Nanobody design against a DUF1659 domain-containing protein

The surface covered by this nanobody is made mostly of strands, with adjoining loops and a little helix. It belongs to a DUF1659 domain-containing protein from Bacillales. Every structure and outcome here is computed, and nothing has been measured.

Target sequence: MADQIPVSSTLRIDFETGLTEKGDIAFKRRSFTNIKTEATAEQLFSTAVAISSVQNYPMSEVTRVDTYSLIG

Starting nanobody: QVQLQESGGGLVQAGGSLRLTCALSERDFSIKAVGWFRQPPGKEREFVASLFGVFGYPHYTDSVKGRFTISRDNAENTLYLQMNSLKTEDTAVYYCAAGRRGKSTRAEYFDYWGQGTQVTVSS

Predicted complex (target, then binder):
């Protein structure tokens, strides 16, 4: 039987930086690596909101990326 | 499938205000953008305003900035367009739209459309 062990977590925040002449939305992604794997969704969301409040581009999306090692 | 129904259109004098309402028939979390388009008489449909993403950041076409405000009430599943300081050139059929891709203000990125509500601004 296989199991999974948490290895790393990254918090990704997408900011809208503008609108192209064609009407497409331009984004800038900020990634925060070395996030504690036990951090909760609530903790990460609150962190993203705090960062958004002190910078100029509007926040568009918040995601977390988790990596697991598989062991059998 | 989500359905959209506009209301609140009508006849108004220049300088007046109207509030358009768009009722969405159901909550669909896959929708990434909602917005308003309009079709002036004898012209192609054009973008007016939209909200993108989870946080609903607004975008407006230049001719309505400062006069129109888009907003959303998620509890009521309703999109609004507050139109102030109306001009005769704002006369058009206004359409509510929603899209799953959420990456553009172009009409081709909007998958669901209302039937439209007429706004007529008289001088």
């Amino acid at each position: 039987m296989a199991d999974q062990i948490p290895v790393s977590s990254t918090l990704r925040i997408d900011f809208e930086t503008g609108l192209t002449e064609k009407g497409d939305i331009a984004f800038k992604r900020r990634s925060f690596t070395n996030i504690k794997t036990e951090a909760t969704a609530e903790q990460l969301f609150s962190t993203a909101v705090a960062i958004s409040s002190v910078q100029n581009y509007p926040m568009s999306e918040v995601t977390r990326v988790d990596t697991y090692s598989l062991i059998g | 499938q989500v359905q959209l129904q506009e209301s609140g259109g009508g006849l108004v004098q220049a300088g007046g205000s109207l509030r358009l309402t768009c009722a969405l028939s159901e909550r669909d979390f896959s929708i990434k953008a909602v917005g308003w388009f309009r079709q002036p008489p004898g012209k192609e449909r054009e973008f007016v305003a939209s909200l993108f993403g989870v946080f609903g950041y607004p975008h407006y076409t230049d001719s309505v900035k400062g006069r129109f405000t888009i907003s959303r009430d998620n509890a009521e599943n309703t999109l609004y367009l507050q139109m102030n300081s109306l001009k005769t050139e704002d006369t058009a059929v206004y359409y509510c739209a929603a899209g799953r891709r959420g990456k553009s203000t172009r009409a081709e990125y909007f998958d669901y459309w209302g039937q439209g509500t007429q706004v007529t601004v008289s001088s």

Residues are numbered sequentially along each chain, without an antibody numbering scheme. At the start, the binder's CDR2 loop touches target Glu16, Ile25, Phe45, Pro58 and Met59, while its CDR3 loop runs along target Lys22 to Ile25. Each step changes the binder and compares the result with the parent sequence, the best design up to that point.

1. Phe52Leu/Ser104Leu comes out behind in the prediction. In the parent sequence, binder Phe52 rests on target Ile25, and binder Ser104 hydrogen-bonds to target Asp24 and the Gly23 backbone. Leucine has no hydroxyl to supply such bonds, which may matter, but the variant has no reliable modelled placement to inspect. The starting sequence stays.

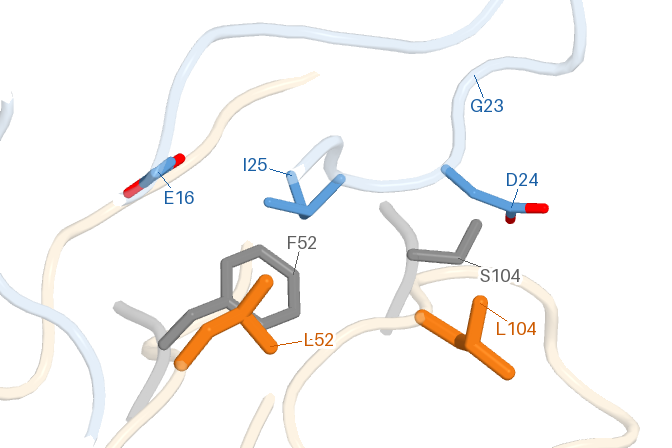
Phe52Leu/Ser104Leu near target Glu16, Gly23, Asp24 and Ile25, with old side chains gray, new ones orange and target residues blue. Dashes in these pictures mark polar contacts in a single prediction; a bond that most other predictions lack is treated as absent in the text.

2. With Phe52Thr/Lys103Thr, the prediction puts the variant ahead. Binder Thr52 keeps the contact with target Ile25 and adds a hydrogen bond to Glu16, which phenylalanine's ring cannot make. Binder Thr103 retains the backbone bond to target Ile25 and now also lies against Phe27, while binder His59 gains contact with Ile25. Threonine offers both a hydroxyl and a methyl group, plausibly suiting this mixed surface. Both changes are carried forward.

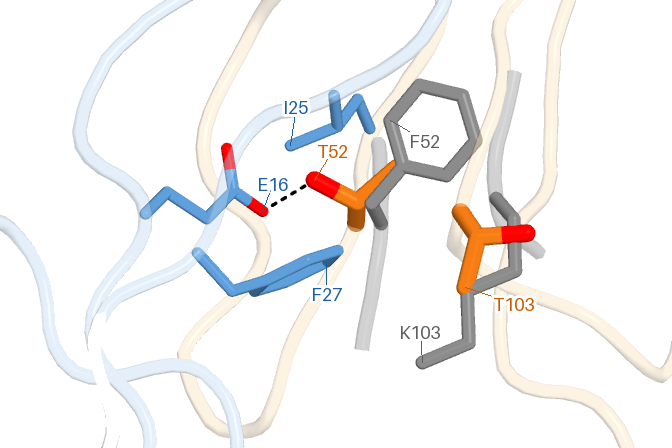
Lys103Thr and Phe52Thr beside target Glu16, Ile25 and Phe27.

3. Val54Leu/Phe55Ala/Tyr57His also comes out ahead in the prediction. Binder Val54 touches target Phe45, Ser60 and Glu61 and pairs its backbone with Ser60. The longer leucine keeps all this, reaches Met59 and Val62, and adds a backbone bond to Met59. Binder Ala55 trades phenylalanine's packing against target Met59 for a backbone bond to it and contact with Pro58. Binder His57 sits on target Glu16 and Pro58, as tyrosine does. Less bulk at 55 may let the loop settle closer, though no change is tested alone. All three enter the parent sequence.

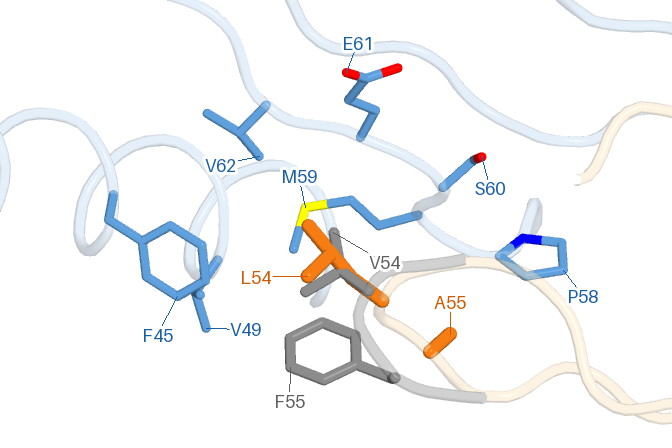
Val54Leu and Phe55Ala with target Phe45, Val49 and Pro58 through Val62.

4. Leu54Tyr/Ser104His falls far behind in the prediction, and the complex cannot be modelled with confidence. Rings replace both the binder leucine fitted against target Phe45, Met59 and Val62 and the small serine bonded to Gly23 and Asp24. Crowding at either site is a possible cause, and the pair is dropped.

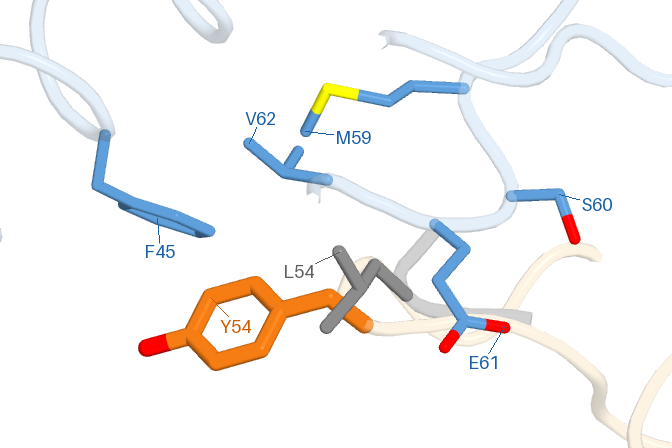
Leu54Tyr beside target Phe45 and Met59 through Val62.

5. For Gly53Asp/Gly102Val, the predicted outcome is far behind the parent sequence. Binder Gly53 only grazes target Glu16, Met59 and Ser60, and binder Gly102 only grazes Ile25 and Phe27. No dependable arrangement emerges for the variant. Glycine may provide clearance or a backbone shape that other residues cannot, and aspartate also brings negative charge near target Glu16. Both glycines stay.

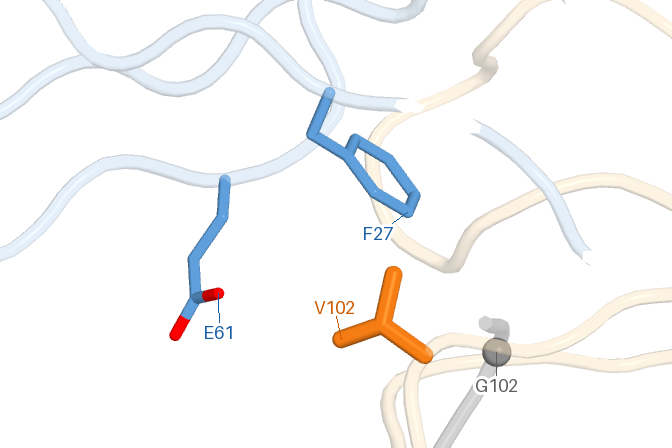
Gly102Val near target Phe27 and Glu61.

6. Thr52Pro/Gly53Arg/Thr105Arg lands far behind in the prediction, without a trustworthy binding position. Proline cannot reproduce binder Thr52's hydrogen bond to target Glu16, and it restricts the backbone. Long arginines replace a glycine and the threonine that bonds to target Gly23. Any of these could disturb the fit, and none is kept.

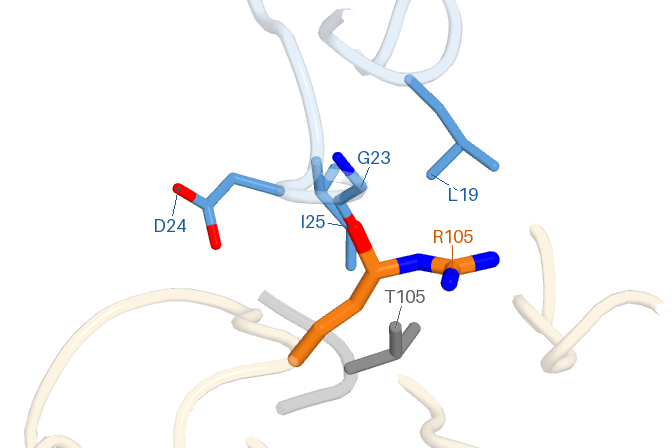
Thr105Arg with target Leu19, Gly23, Asp24 and Ile25.

7. The prediction places Gly53Phe/Ser104Met/Thr105Leu far behind. The variant loses the hydroxyls through which binder Ser104 and Thr105 bond to target Gly23 and, for serine, Asp24. It also puts a ring at binder position 53, which may have little room. With no convincing model of the complex, the causes cannot be separated, and the parent sequence stands.

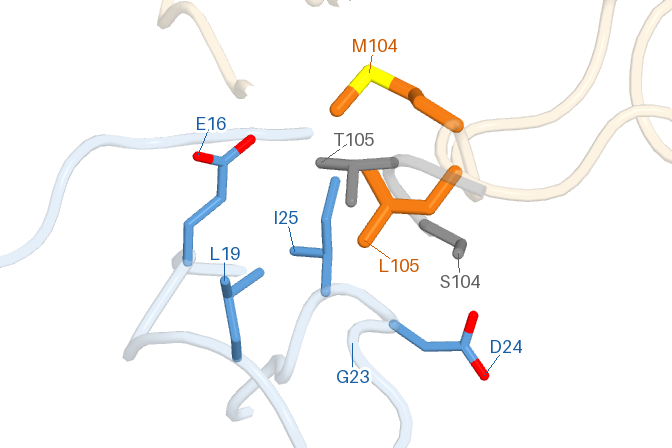
Thr105Leu and Ser104Met near target Glu16, Leu19 and Gly23 through Ile25.

8. Ala55Phe/Ser104Thr comes out far behind in the prediction and is discarded. In the parent sequence, binder Ala55 lies against target Pro58 and bonds to the Met59 backbone, while binder Ser104 bonds to Gly23 and Asp24. The variant's placement is too uncertain to read. Phenylalanine at 55 is accommodated in the starting design, so it may fit poorly beside the newer Leu54, or threonine's extra methyl may crowd position 104.

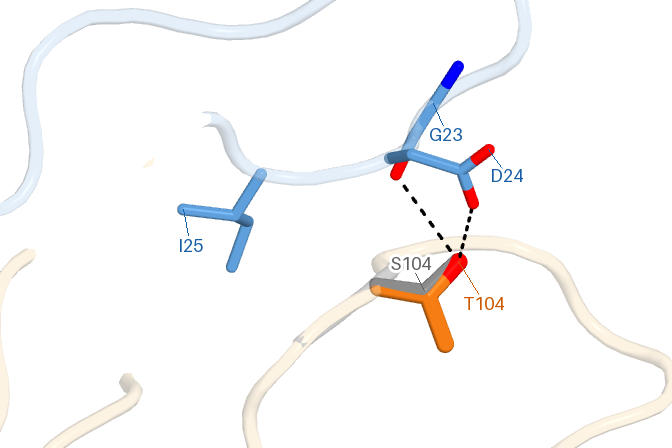
Ser104Thr beside target Gly23, Asp24 and Ile25.

9. Gly56Asp/Thr105Ile moves ahead in the prediction. Binder Ile105 gives up threonine's side-chain bond to target Gly23 but keeps the backbone bond, and it settles against Leu19 and Gly23. Binder His59 loses its contact with target Ile25. Position 56 has no persistent target contact as either glycine or aspartate. Nonpolar packing on Leu19 is therefore the likelier explanation, although an indirect effect of Asp56 remains possible. Both changes join the parent sequence.

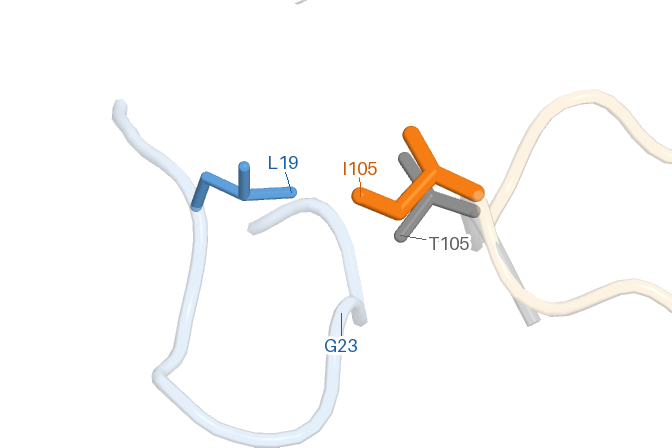
Thr105Ile with target Leu19 and Gly23.

10. Ile105Ala/Tyr109Arg ends up far behind in the prediction. Binder Ala105 loses target Leu19 and only brushes Gly23. Binder Arg109 forms a salt bridge with target Asp24, which tyrosine scarcely touches. Elsewhere, binder His57 and His59 lose target Glu16, and binder Thr103 loses its backbone bond to Ile25. The new charge pair apparently cannot offset this wider loosening, so neither change is kept.

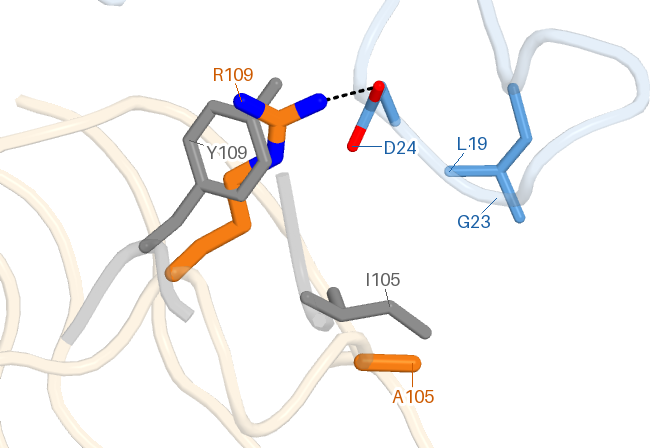
Ile105Ala and Tyr109Arg near target Leu19, Gly23 and Asp24.

11. His57Val/Thr103Tyr trails the parent sequence in the prediction. Binder Val57 still meets target Glu16 and Pro58, and binder Tyr103 keeps both the Ile25 backbone bond and the Phe27 contact. The one visible loss is the backbone bond from binder Leu54 to target Met59, so the contacts explain little of this result. Histidine and threonine remain.

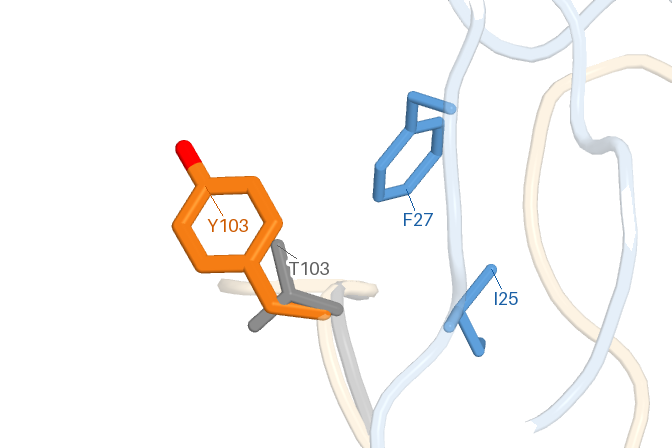
Thr103Tyr beside target Ile25 and Phe27.

12. With Leu54Arg/Ala55Phe/Thr103Lys, the design is predicted to come out far behind. Binder Arg54 retains only the backbone bond to target Ser60 and contact with Glu61. Binder Phe55 takes over Phe45, Met59, Ser60 and Val62, but loses alanine's Pro58 contact and Met59 backbone bond. Binder Lys103 keeps the bond to target Ile25 but leaves Phe27. Covering the nonpolar patch from position 55 seems not to make up for these losses, and the changes are set aside.

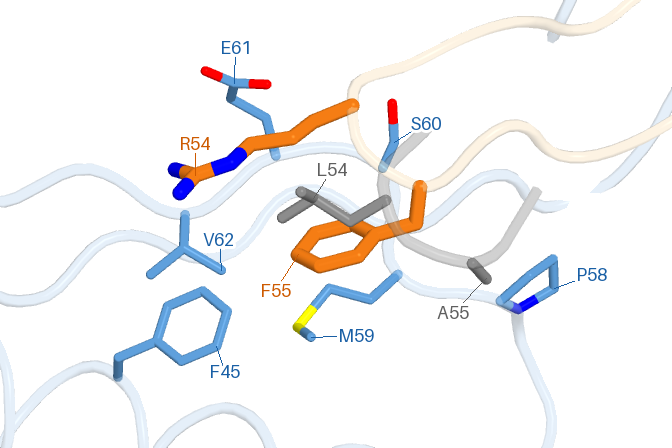
Leu54Arg and Ala55Phe with target Phe45 and Pro58 through Val62.

13. Leu54Ser/Ser104Thr comes out far behind in the prediction. Binder Ser54 hydrogen-bonds with target Ser60, Glu61 and Val62, but leucine's packing is gone. Binder Ala55 shifts from target Pro58 and Met59 to Ser60, and binder Thr52 loses its bond to Glu16, although binder His59 now presses against that glutamate. Binder Thr104 preserves serine's bonds to target Gly23 and Asp24. This points toward position 54, where polar bonds seem a poor substitute for nonpolar bulk. The parent sequence is retained.

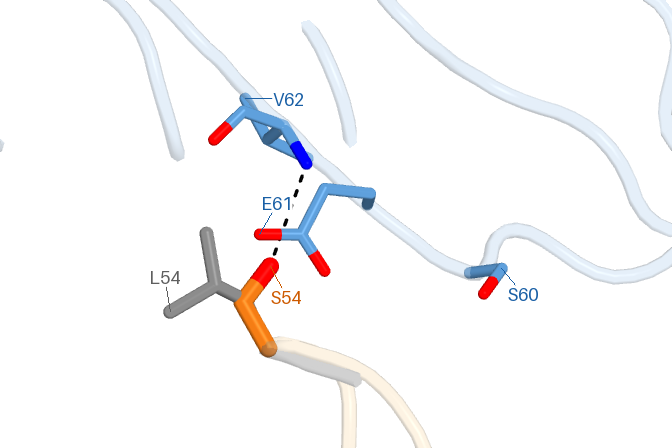
Leu54Ser near target Ser60, Glu61 and Val62, with the old binder overlaid on the new pose.

14. The prediction leaves Ala55Val/Arg106Ser far behind. Binder Val55 still touches target Pro58, but both it and binder Leu54 lose their backbone bonds to Met59, perhaps because the branched side chain holds the loop away. Binder Ser106 cannot make arginine's salt bridge with target Asp24 and only skims Lys22 and Gly23. Either loss could matter, and both changes are dropped.

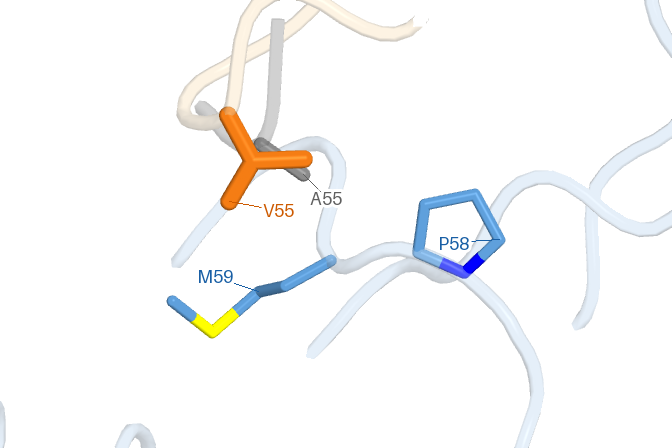
Ala55Val beside target Pro58 and Met59.

15. Leu54Asn/His57Ile finishes far behind in the prediction and is not kept. Binder Asn54 bonds to target Glu61 and the Ser60 backbone but no longer covers Phe45, Met59 or Val62. Binder Ile57 keeps target Glu16 and Pro58 and adds Ser60. As with serine at 54, binder Thr52 loses target Glu16, and binder Ala55 loses Pro58 and Met59. The repeated pattern suggests that leucine helps seat the whole loop.

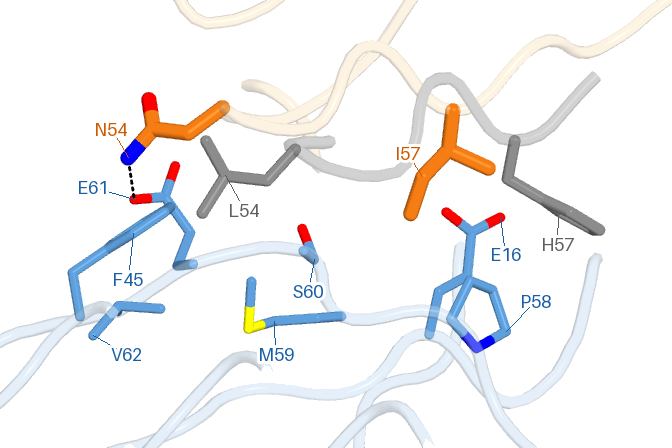
Leu54Asn and His57Ile with target Glu16, Phe45 and Pro58 through Val62.

16. For Thr52Val/Thr103Ile/Ser104Thr, the prediction is far behind the parent sequence. Binder Val52 keeps target Ile25 but has no hydroxyl for Glu16. Binder Ile103 touches target Phe27, Ser60 and Glu61 but loses the Ile25 backbone bond, and binder Thr104 bonds only to Asp24. Binder Ile105 loses target Leu19 and its Gly23 bond. Binder His57, His59 and Arg106 gain contacts with target Glu16, Ile25 and Asp24, respectively, but these apparently do not compensate for a displaced CDR3. The changes are discarded.

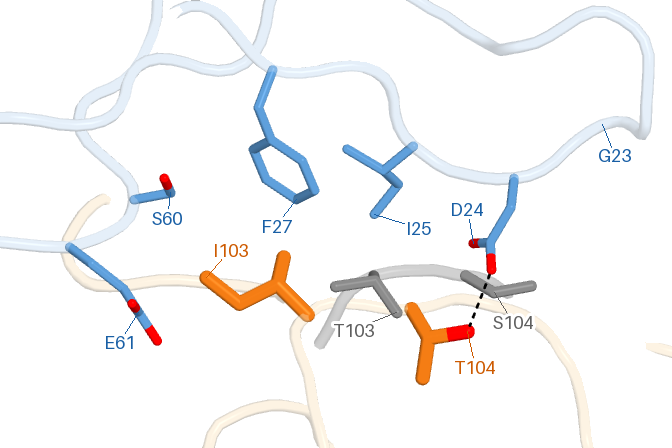
Thr103Ile and Ser104Thr near target Gly23 through Ile25, Phe27, Ser60 and Glu61.

The best design overall is the parent sequence from step 9, carrying Phe52Thr/Val54Leu/Phe55Ala/Gly56Asp/Tyr57His/Lys103Thr/Thr105Ile. It comes out far ahead of the start in the prediction, with moderate confidence in its modelled interface.

Final nanobody: QVQLQESGGGLVQAGGSLRLTCALSERDFSIKAVGWFRQPPGKEREFVASLTGLADHPHYTDSVKGRFTISRDNAENTLYLQMNSLKTEDTAVYYCAAGRRGTSIRAEYFDYWGQGTQVTVSS

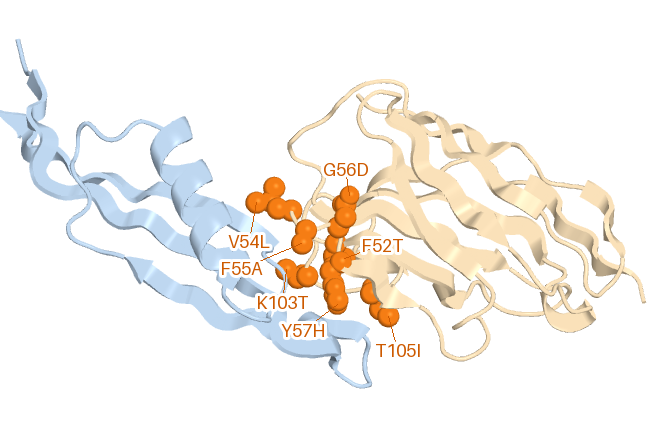
The final complex, with the target pale blue, the binder pale orange and side chains that differ from the start as orange spheres.

The predictions favor a binder whose two loops pair backbone to backbone with this target, although grouped changes make each single-position preference an inference. In CDR2, they favor leucine at 54 against target Phe45, Met59 and Val62, with a small alanine at 55 beside Pro58. Threonine at 52 and histidine at 59 offer hydrogen bonds to target Glu16, and histidine at 57 lies against Glu16 and Pro58.

In CDR3, they favor a compact threonine at 103 by target Ile25 and Phe27, a small hydroxyl side chain at 104 for Gly23 and Asp24, nonpolar isoleucine at 105 for Leu19, and positively charged arginine at 106 for Asp24. They argue against polar or aromatic replacements for binder Leu54, extra bulk at 55 or 104, side chains in place of Gly53 or Gly102, and new contacts gained at the cost of the backbone bonds to target Gly23, Ile25 and Met59.